Biochemist: The target is a treble clef zinc finger domain-containing protein from Bacillota, possibly just one domain of it, and the starting design is a 69-residue minibinder.

Target: MYNDLQTQNPTLAQEWDYTKNGDMTPDAFTANSGKKVWWKCSNGHSWQATIDHRNKGRGCPYCAGRYVISGENDLQTRNPVLASEWNQEKNRDLTPANVLPNTNKKVWWKCSKGHEWQATINSRNRGNGCPFCSGRKKTTSL

Starting design: SFDFDEYFDEILDEMQENGGMSIEEYFALRDFMDRLERRYGENADDREMRRKVRRFVRRLKEARRRRNQ

Predicted starting complex, target first:
């Protein structure tokens, strides 16, 4: 059939996960099929997506780097020293395992001397440290 | 009409400003929005779809808080 995925989009058909798809093959479906199937990217990630959405350009979500993958691209994994200064009490439902190191989200930190301040995760990940230990700010009395 | 891909990108941008969307949240939201797209298609009402998606996103955020406690 000339309108099947293998014929219409052979580059995408190369990402078909034959192991996980079993008897399903890319020559059996049109490129606009709503069938959810398994894909495997060149970096070895495997995921499910519908054929039509893949054909329209949805790629591997793991390779995009836009989504938190706890244990891989999160702050705890990528910068554990910085993650140890995370102020969990003040940050509530955000944890170092569920944030990306390069986000602009302003959160609470606590240094080894007990100073607390807010800074963006990105700024901290780039090396900006405790303003009280550096002397940029003075500890205010209560 | 409602553009499901455009609204997904809007939610993604919002969640990235809040520390990021997890890969698990990505798949859950994609699956939910893809089901809406197939059910309503070209007849999808903008306000109704936004309301349904926002309710689902709130549930994802609640699930995140429970895991972190």
């Amino acid at each position: 059939m000339y309108n099947d995925l293998q014929t219409q989009n052979p580059t995408l058909a190369q990402e078909w996960d034959y192991t996980k798809n079993g008897d399903m093959t890319p020559d059996a479906f049109t490129a606009n099929s709503g069938k959810k199937v398994w894909w495997k990217c060149s970096n070895g990630h495997s995921w499910q997506a519908t054929i039509d959405h893949r054909n329209k350009g949805r790629g591997c979500p793991y390779c995009a780097g836009r989504y938190v993958i706890s244990g891989e691209n999160d702050l705890q994994t990528r910068n554990p020293v910085l993650a140890s200064e995370w102020n969990q009490e003040k940050n509530r439902d955000l944890t170092p395992a569920n944030v990306l190191p390069n986000t602009n989200k302003k959160v609470w930190w606590k240094c080894s001397k007990g100073h607390e301040w807010q800074a963006t995760i990105n700024s901290r990940n780039r090396g900006n440290g405790c303003p009280f230990c550096s002397g940029r700010k003075k500890t205010t009395s209560l | 009409s409602f553009d499901f891909d455009e609204y997904f990108d809007e939610i993604l941008d919002e969640m990235q400003e809040n520390g990021g969307m997890s890969i698990e949240e990505y798949f859950a939201l994609r699956d939910f929005m893809d089901r809406l797209e197939r059910r309503y298609g070209e007849n999808a009402d903008d306000r109704e779809m936004r309301r349904k998606v926002r309710r689902f996103v709130r549930r994802l955020k609640e699930a995140r808080r429970r895991r972190n406690q």

What does the site look like?

Structural biologist: It is largely loops, with some strand and helix. The target presents a hydrophobic patch of Trp47, Pro61, Tyr62, Tyr67 and Ile69, along with basic residues such as Lys36, Lys56, Arg58 and Arg66. The binder has three helices and meets the site mainly through the second and the loop before it. All structures and effects on binding here come from a model's assessment of the interface, with nothing measured.

Biochemist: What does M21E do to the starting design?

Structural biologist: Predicted affinity decreases sharply. The binder's Met21, in that loop, lies against the target's Tyr67 and makes a backbone hydrogen bond with Val68. With glutamate, the model cannot place the binder reliably. A carboxylate is probably a poor substitute for a greasy side chain beside an aromatic ring.

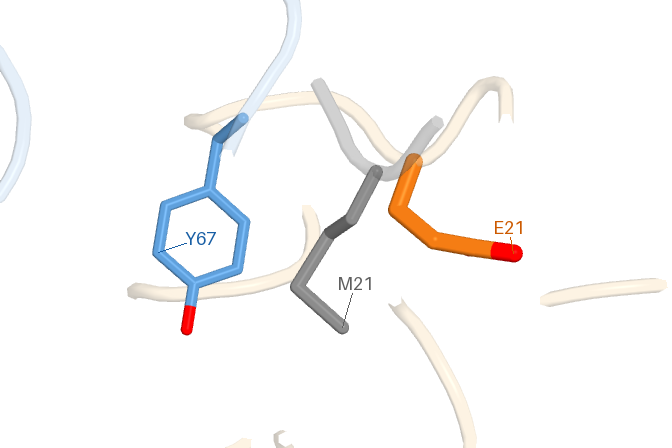
The M21E substitution beside target Tyr67, with the old side chain gray, the new one orange and target residues blue. Here and below, any dashes link polar atoms that lie close in one sampled model; the text goes by what most predictions agree on, which may be fewer bonds.

Biochemist: And the opposite charge, M21R?

Structural biologist: That is also predicted to weaken binding greatly, again leaving no dependable arrangement. Since both charges fail, I infer that the target's Tyr67 favors a nonpolar neighbor here.

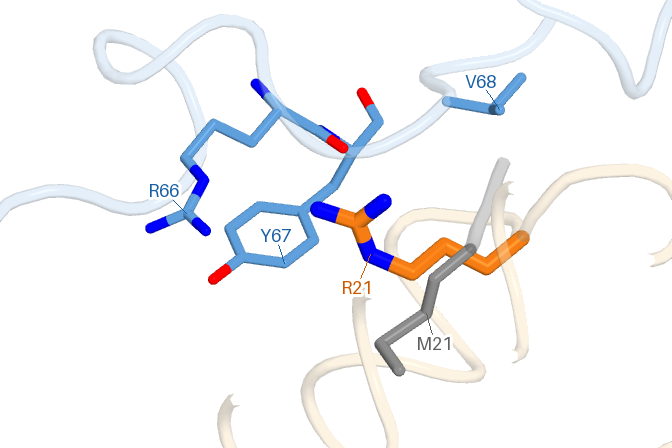
M21R laid onto the earlier design's pose, with target Arg66, Tyr67 and Val68.

Biochemist: What about I23T?

Structural biologist: The modelled interface deteriorates badly. Ile23, in the binder's second helix, nestles among the target's Pro61, Tyr62, Tyr67 and Ile69, while its backbone hydrogen-bonds to Val68. Threonine keeps the branched shape but is smaller and brings a hydroxyl into nonpolar surroundings. That may be why no convincing complex emerges.

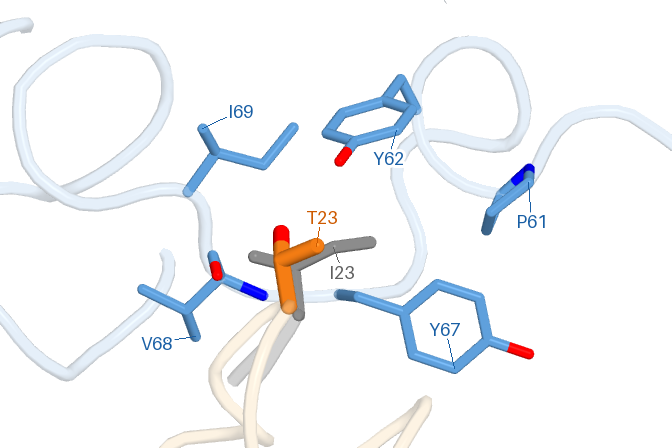
I23T laid onto the earlier design's pose, among target Pro61, Tyr62, Tyr67, Val68 and Ile69.

Biochemist: How does F27I fare?

Structural biologist: It is far inferior by the score. One helical turn further on, the binder's Phe27 rests against the target's Trp47, Pro61 and Tyr62. With isoleucine, the binder's position becomes uncertain. Hydrophobicity alone seems insufficient, and these target rings probably suit the reach and flat face of phenylalanine.

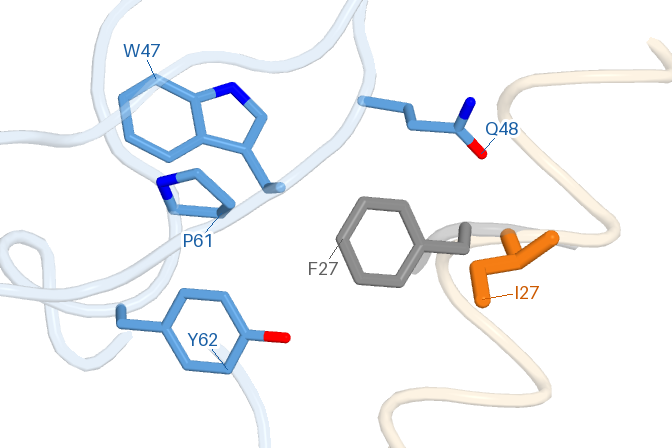
F27I with target Trp47, Gln48, Pro61 and Tyr62.

Biochemist: And F27R?

Structural biologist: This mutant is predicted to bind much worse, and it has no trustworthy docking either. Arginine can stack on aromatic rings, but here it would trade phenylalanine's compact nonpolar contact for a flexible, charged group that is costly to remove from water.

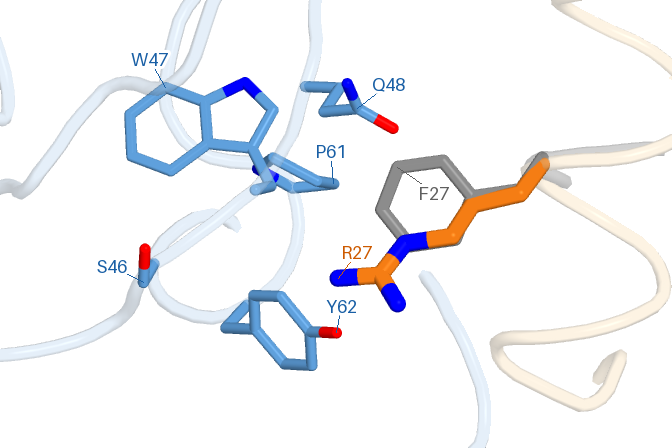
F27R laid onto the earlier design's pose, near target Ser46, Trp47, Gln48, Pro61 and Tyr62.

Biochemist: What happens with S22Y?

Structural biologist: Predicted affinity increases. The binder's Ser22, just before the second helix, only grazes the target's Tyr67 and Val68. Tyrosine reaches far enough to lie against Val68 and Asn98, plausibly using surface that serine leaves uncovered. In the binder's third helix, Arg67 gains a hydrogen bond to the target's Ser70, while Arg65 loses its packing against Asp93. This mutant becomes the incumbent, the design that further substitutions are made on and compared with.

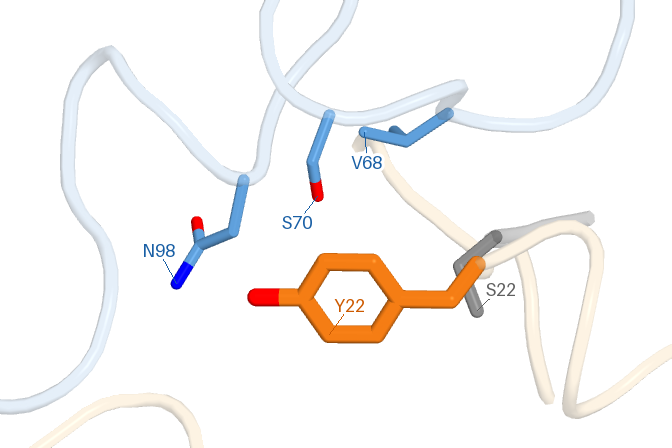
S22Y with target Val68, Ser70 and Asn98.

Biochemist: What does R65K do on that background?

Structural biologist: The score is essentially unchanged. In the incumbent, the binder's Arg65 only brushes the target's Asp93, and lysine does the same. Exchanging one positive side chain for another at so marginal a contact appears to matter little, and Arg65 stays.

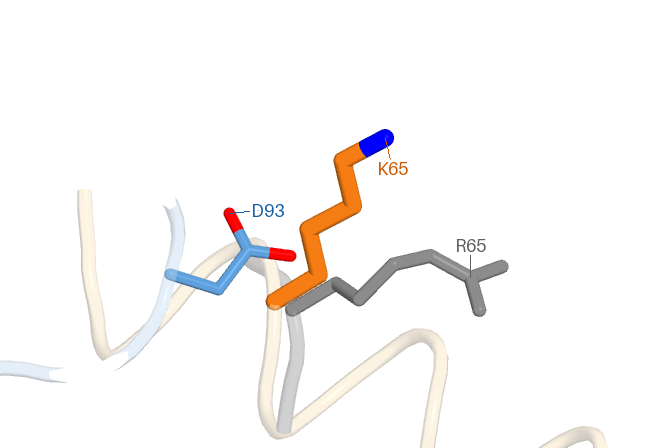
R65K near target Asp93.

Biochemist: And L12F?

Structural biologist: It is predicted to bind about as well as the incumbent. Leu12, in the binder's first helix, sits against the target's Tyr67, and phenylalanine touches Arg66 as well. Elsewhere, the binder's Arg38 loses its hydrogen bond to Thr50. The position seems to accept either hydrophobic residue, with no net gain from the ring, so leucine is retained.

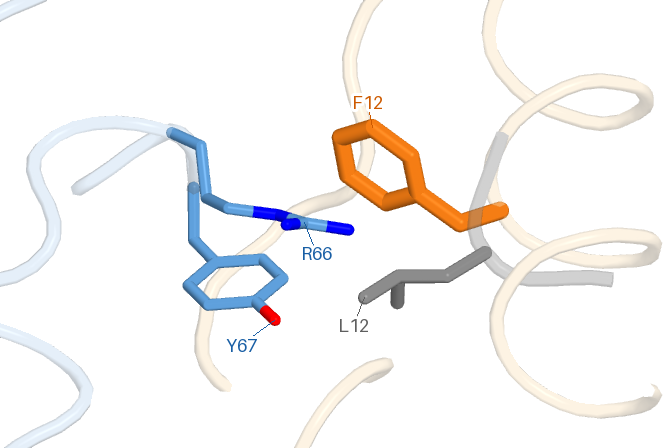
L12F with target Arg66 and Tyr67.

Biochemist: What is the result for F27Q?

Structural biologist: There is a large decrease in predicted affinity, and the model finds no reliable fit. Glutamine is uncharged, but its polar amide is unlikely to replace a phenyl ring against the target's Trp47, Pro61 and Tyr62. With aliphatic, charged and neutral polar replacements all faring poorly, the ring itself looks important.

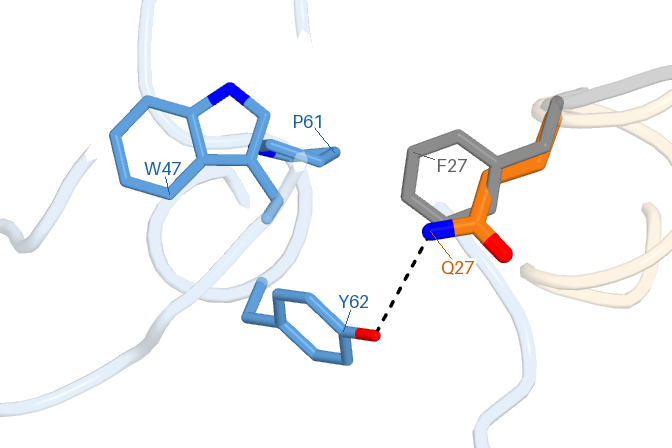
F27Q with target Trp47, Pro61 and Tyr62.

Biochemist: How about R30E?

Structural biologist: The modelled interface improves. Arg30, in the binder's second helix, presses against the target's Arg58, putting positive charges together. Glutamate turns that likely repulsion into a salt bridge.

The surroundings adjust too. The binder's Asp5 gains a hydrogen bond to His53 and a salt bridge to Lys56, and its Phe8 settles against Arg58. Its Asp34 gives up packing on His53 and a salt bridge to Arg58, and the bond from Arg38 to Thr50 is lost. The charge reversal is the simplest explanation for the net gain. The incumbent is now S22Y/R30E.

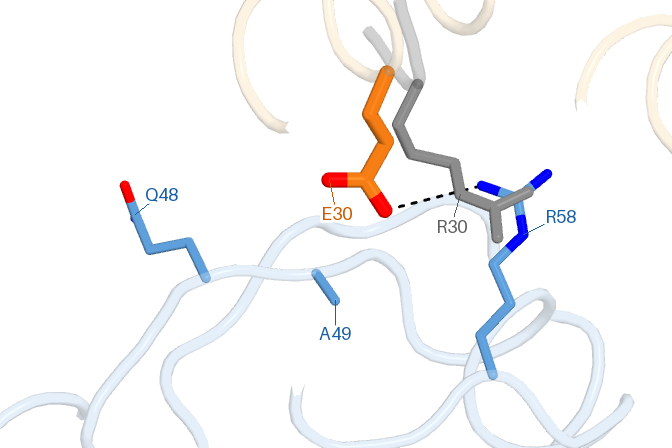
R30E with target Gln48, Ala49 and Arg58.

Biochemist: What does Q16E do?

Structural biologist: Predicted affinity holds about level. Gln16, in the binder's first helix, hydrogen-bonds to the target's Arg66 and lies against both it and Tyr67. Glutamate forms a salt bridge with Arg66 but no longer packs on Tyr67, and the binder's Asn68 loses its contacts with Asn98. These changes may cancel: this salt bridge replaces an already favorable interaction and relieves no repulsion. Gln16 remains.

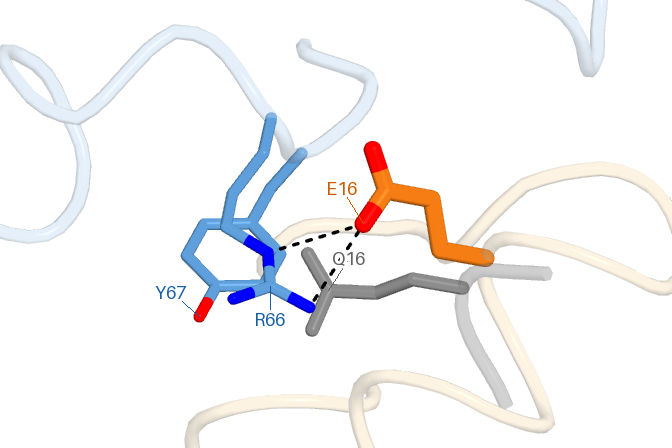
Q16E with target Arg66 and Tyr67.

Biochemist: And I23V?

Structural biologist: It is predicted to weaken binding. Valine keeps the backbone bond to the target's Val68 and the packing on Tyr62 and Tyr67, but no longer reaches Pro61 or Ile69. Some polar contacts also shift, including the loss of a salt bridge from the binder's Asp34 to Lys36. Valine is only one carbon smaller, which suggests that this spot needs filling as well as a nonpolar occupant.

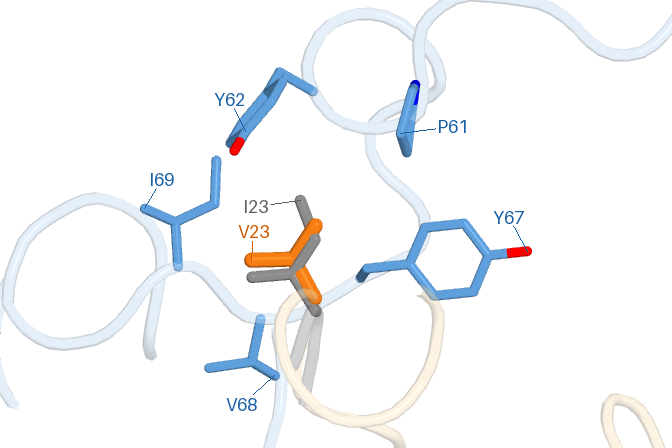
I23V among target Pro61, Tyr62, Tyr67, Val68 and Ile69.

Biochemist: What happens with the reversion Y22S?

Structural biologist: The mutant is inferior to the incumbent by the score. Serine gives up the packing against the target's Val68 and Asn98, and the binder's Arg67 loses its bond to Ser70. The binder's Asn68 also leaves Asn98 and rests on Thr95. Tyrosine is therefore favored with either arginine or glutamate at position 30, perhaps partly because it steadies the third helix against the target. Tyr22 stays.

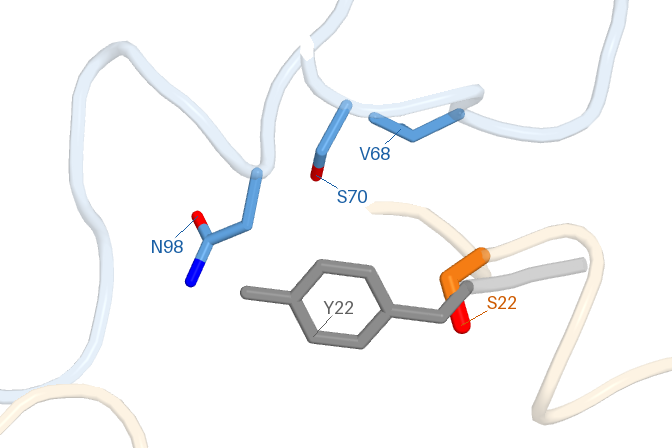
Y22S with target Val68, Ser70 and Asn98.

Biochemist: What about N18Y?

Structural biologist: The modelled interface is neither better nor worse. Asn18, in the binder's loop, lies against the target's Lys105 and hydrogen-bonds to it, whereas tyrosine only skims Leu94 and Lys105. The bond from the binder's Asp5 to His53 also disappears. Neither hydrogen bond seems essential, and the incumbent keeps asparagine.

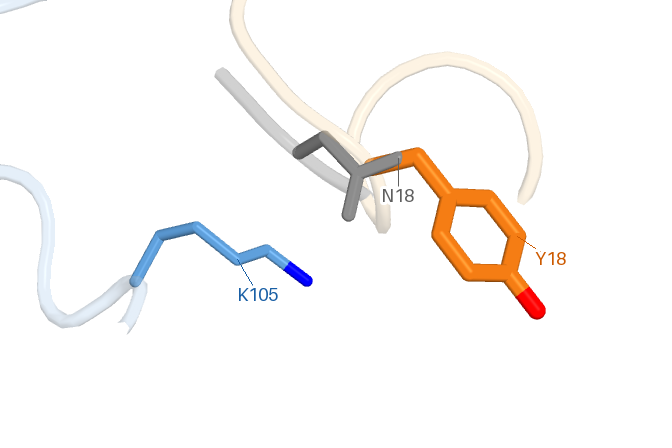
N18Y near target Lys105.

Biochemist: How does Y26F come out?

Structural biologist: Predicted affinity decreases steeply. Tyr26, in the binder's second helix, lies against the target's Pro61 and Tyr67. With phenylalanine the binder shifts, and this residue makes no consistent contact. The binder's Asp13 and Gln16 lose their salt bridge and hydrogen bond to Arg66, and Asp5 loses its bond to His53. Only a hydroxyl is removed, and it has no evident hydrogen-bond partner on the target, so the contacts do not explain why it matters so much.

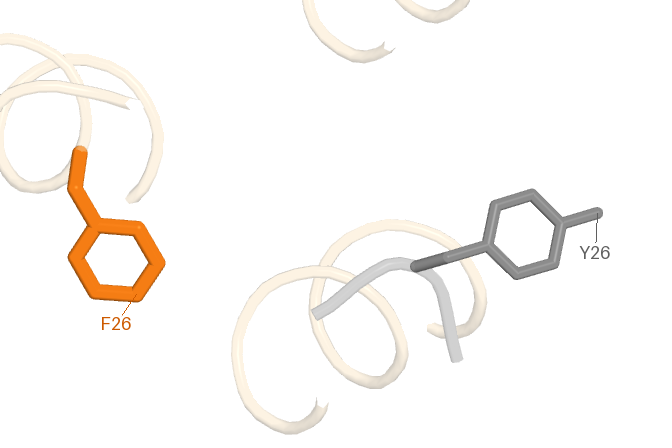
Y26F with the earlier binder laid onto the mutant's pose, and no target residue near enough to be drawn.

Biochemist: And R67Y?

Structural biologist: The mutant is predicted to bind far worse, with no well-defined placement on the target. The binder's Arg67 hydrogen-bonds to the target's Ser70, and a rigid ring may not fit where a flexible arginine does. Losing that bond is unlikely to be the whole story, because the starting design docks without it.

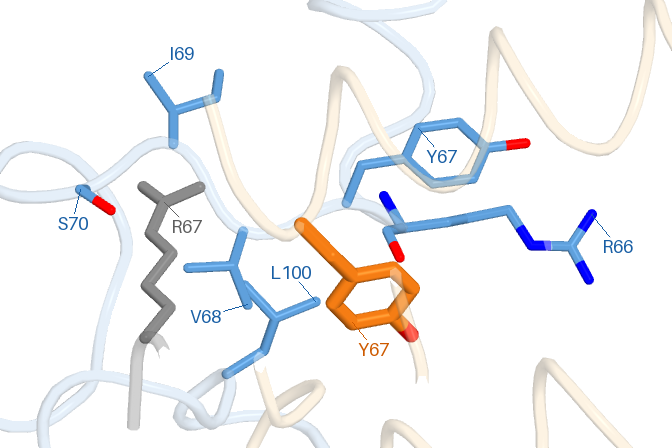
R67Y laid onto the earlier design's pose, with target Arg66, Tyr67, Val68, Ile69, Ser70 and Leu100.

Biochemist: What does I23K do?

Structural biologist: The modelled interface deteriorates severely. Lysine still touches the target's Tyr67 and Ile69, but loses Pro61, Tyr62 and the backbone bond to Val68. The binder's Phe27 also comes away from Pro61 and Tyr62. New contacts, such as the binder's Leu12 and Tyr26 against Arg66, do not compensate. A long, charged side chain apparently disrupts the packing of the whole hydrophobic patch.

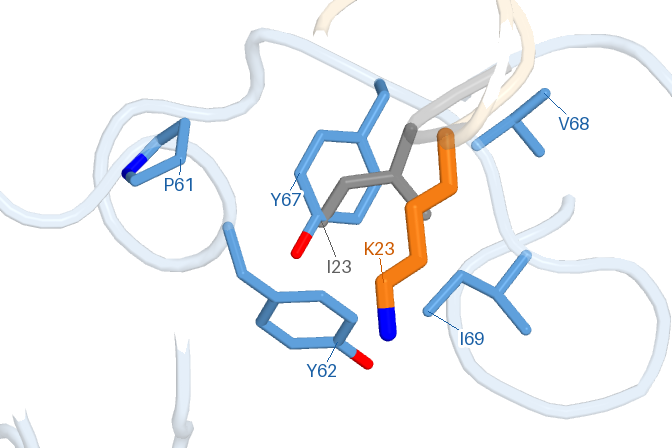
I23K among target Pro61, Tyr62, Tyr67, Val68 and Ile69.

Biochemist: Which design is best overall?

Structural biologist: S22Y/R30E, which is predicted to bind far better than the starting design and has a confidently modelled interface.

Final design: SFDFDEYFDEILDEMQENGGMYIEEYFALEDFMDRLERRYGENADDREMRRKVRRFVRRLKEARRRRNQ

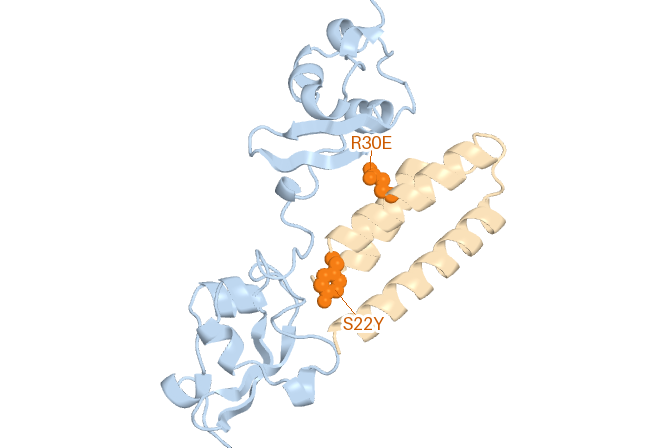
The whole final complex, with the target pale blue, the binder pale orange and the side chains changed by S22Y/R30E as orange spheres.

Biochemist: So what does this target want from a binder?

Structural biologist: The predictions favor a closely fitted hydrophobic core. On the binder, that means methionine at 21 against the target's Tyr67, and isoleucine at 23 filling the space among Pro61, Tyr62, Tyr67 and Ile69, with both backbones bonded to Val68. It also means tyrosine at 26, hydroxyl included, and phenylalanine at 27 against Trp47, Pro61 and Tyr62.

Around that core, they favor tyrosine at binder position 22 to cover the target's Val68 and Asn98, glutamate at 30 to pair with Arg58, and keeping arginine at 67 near Ser70. Binder positions 12, 16, 18 and 65 each tolerate the one alternative tried, without benefit.

They disfavor charged or polar replacements at 21, 23 and 27, a smaller residue at 23, removing the ring at 27, a tyrosine at 67, and a positive charge at 30 facing the target's Arg58.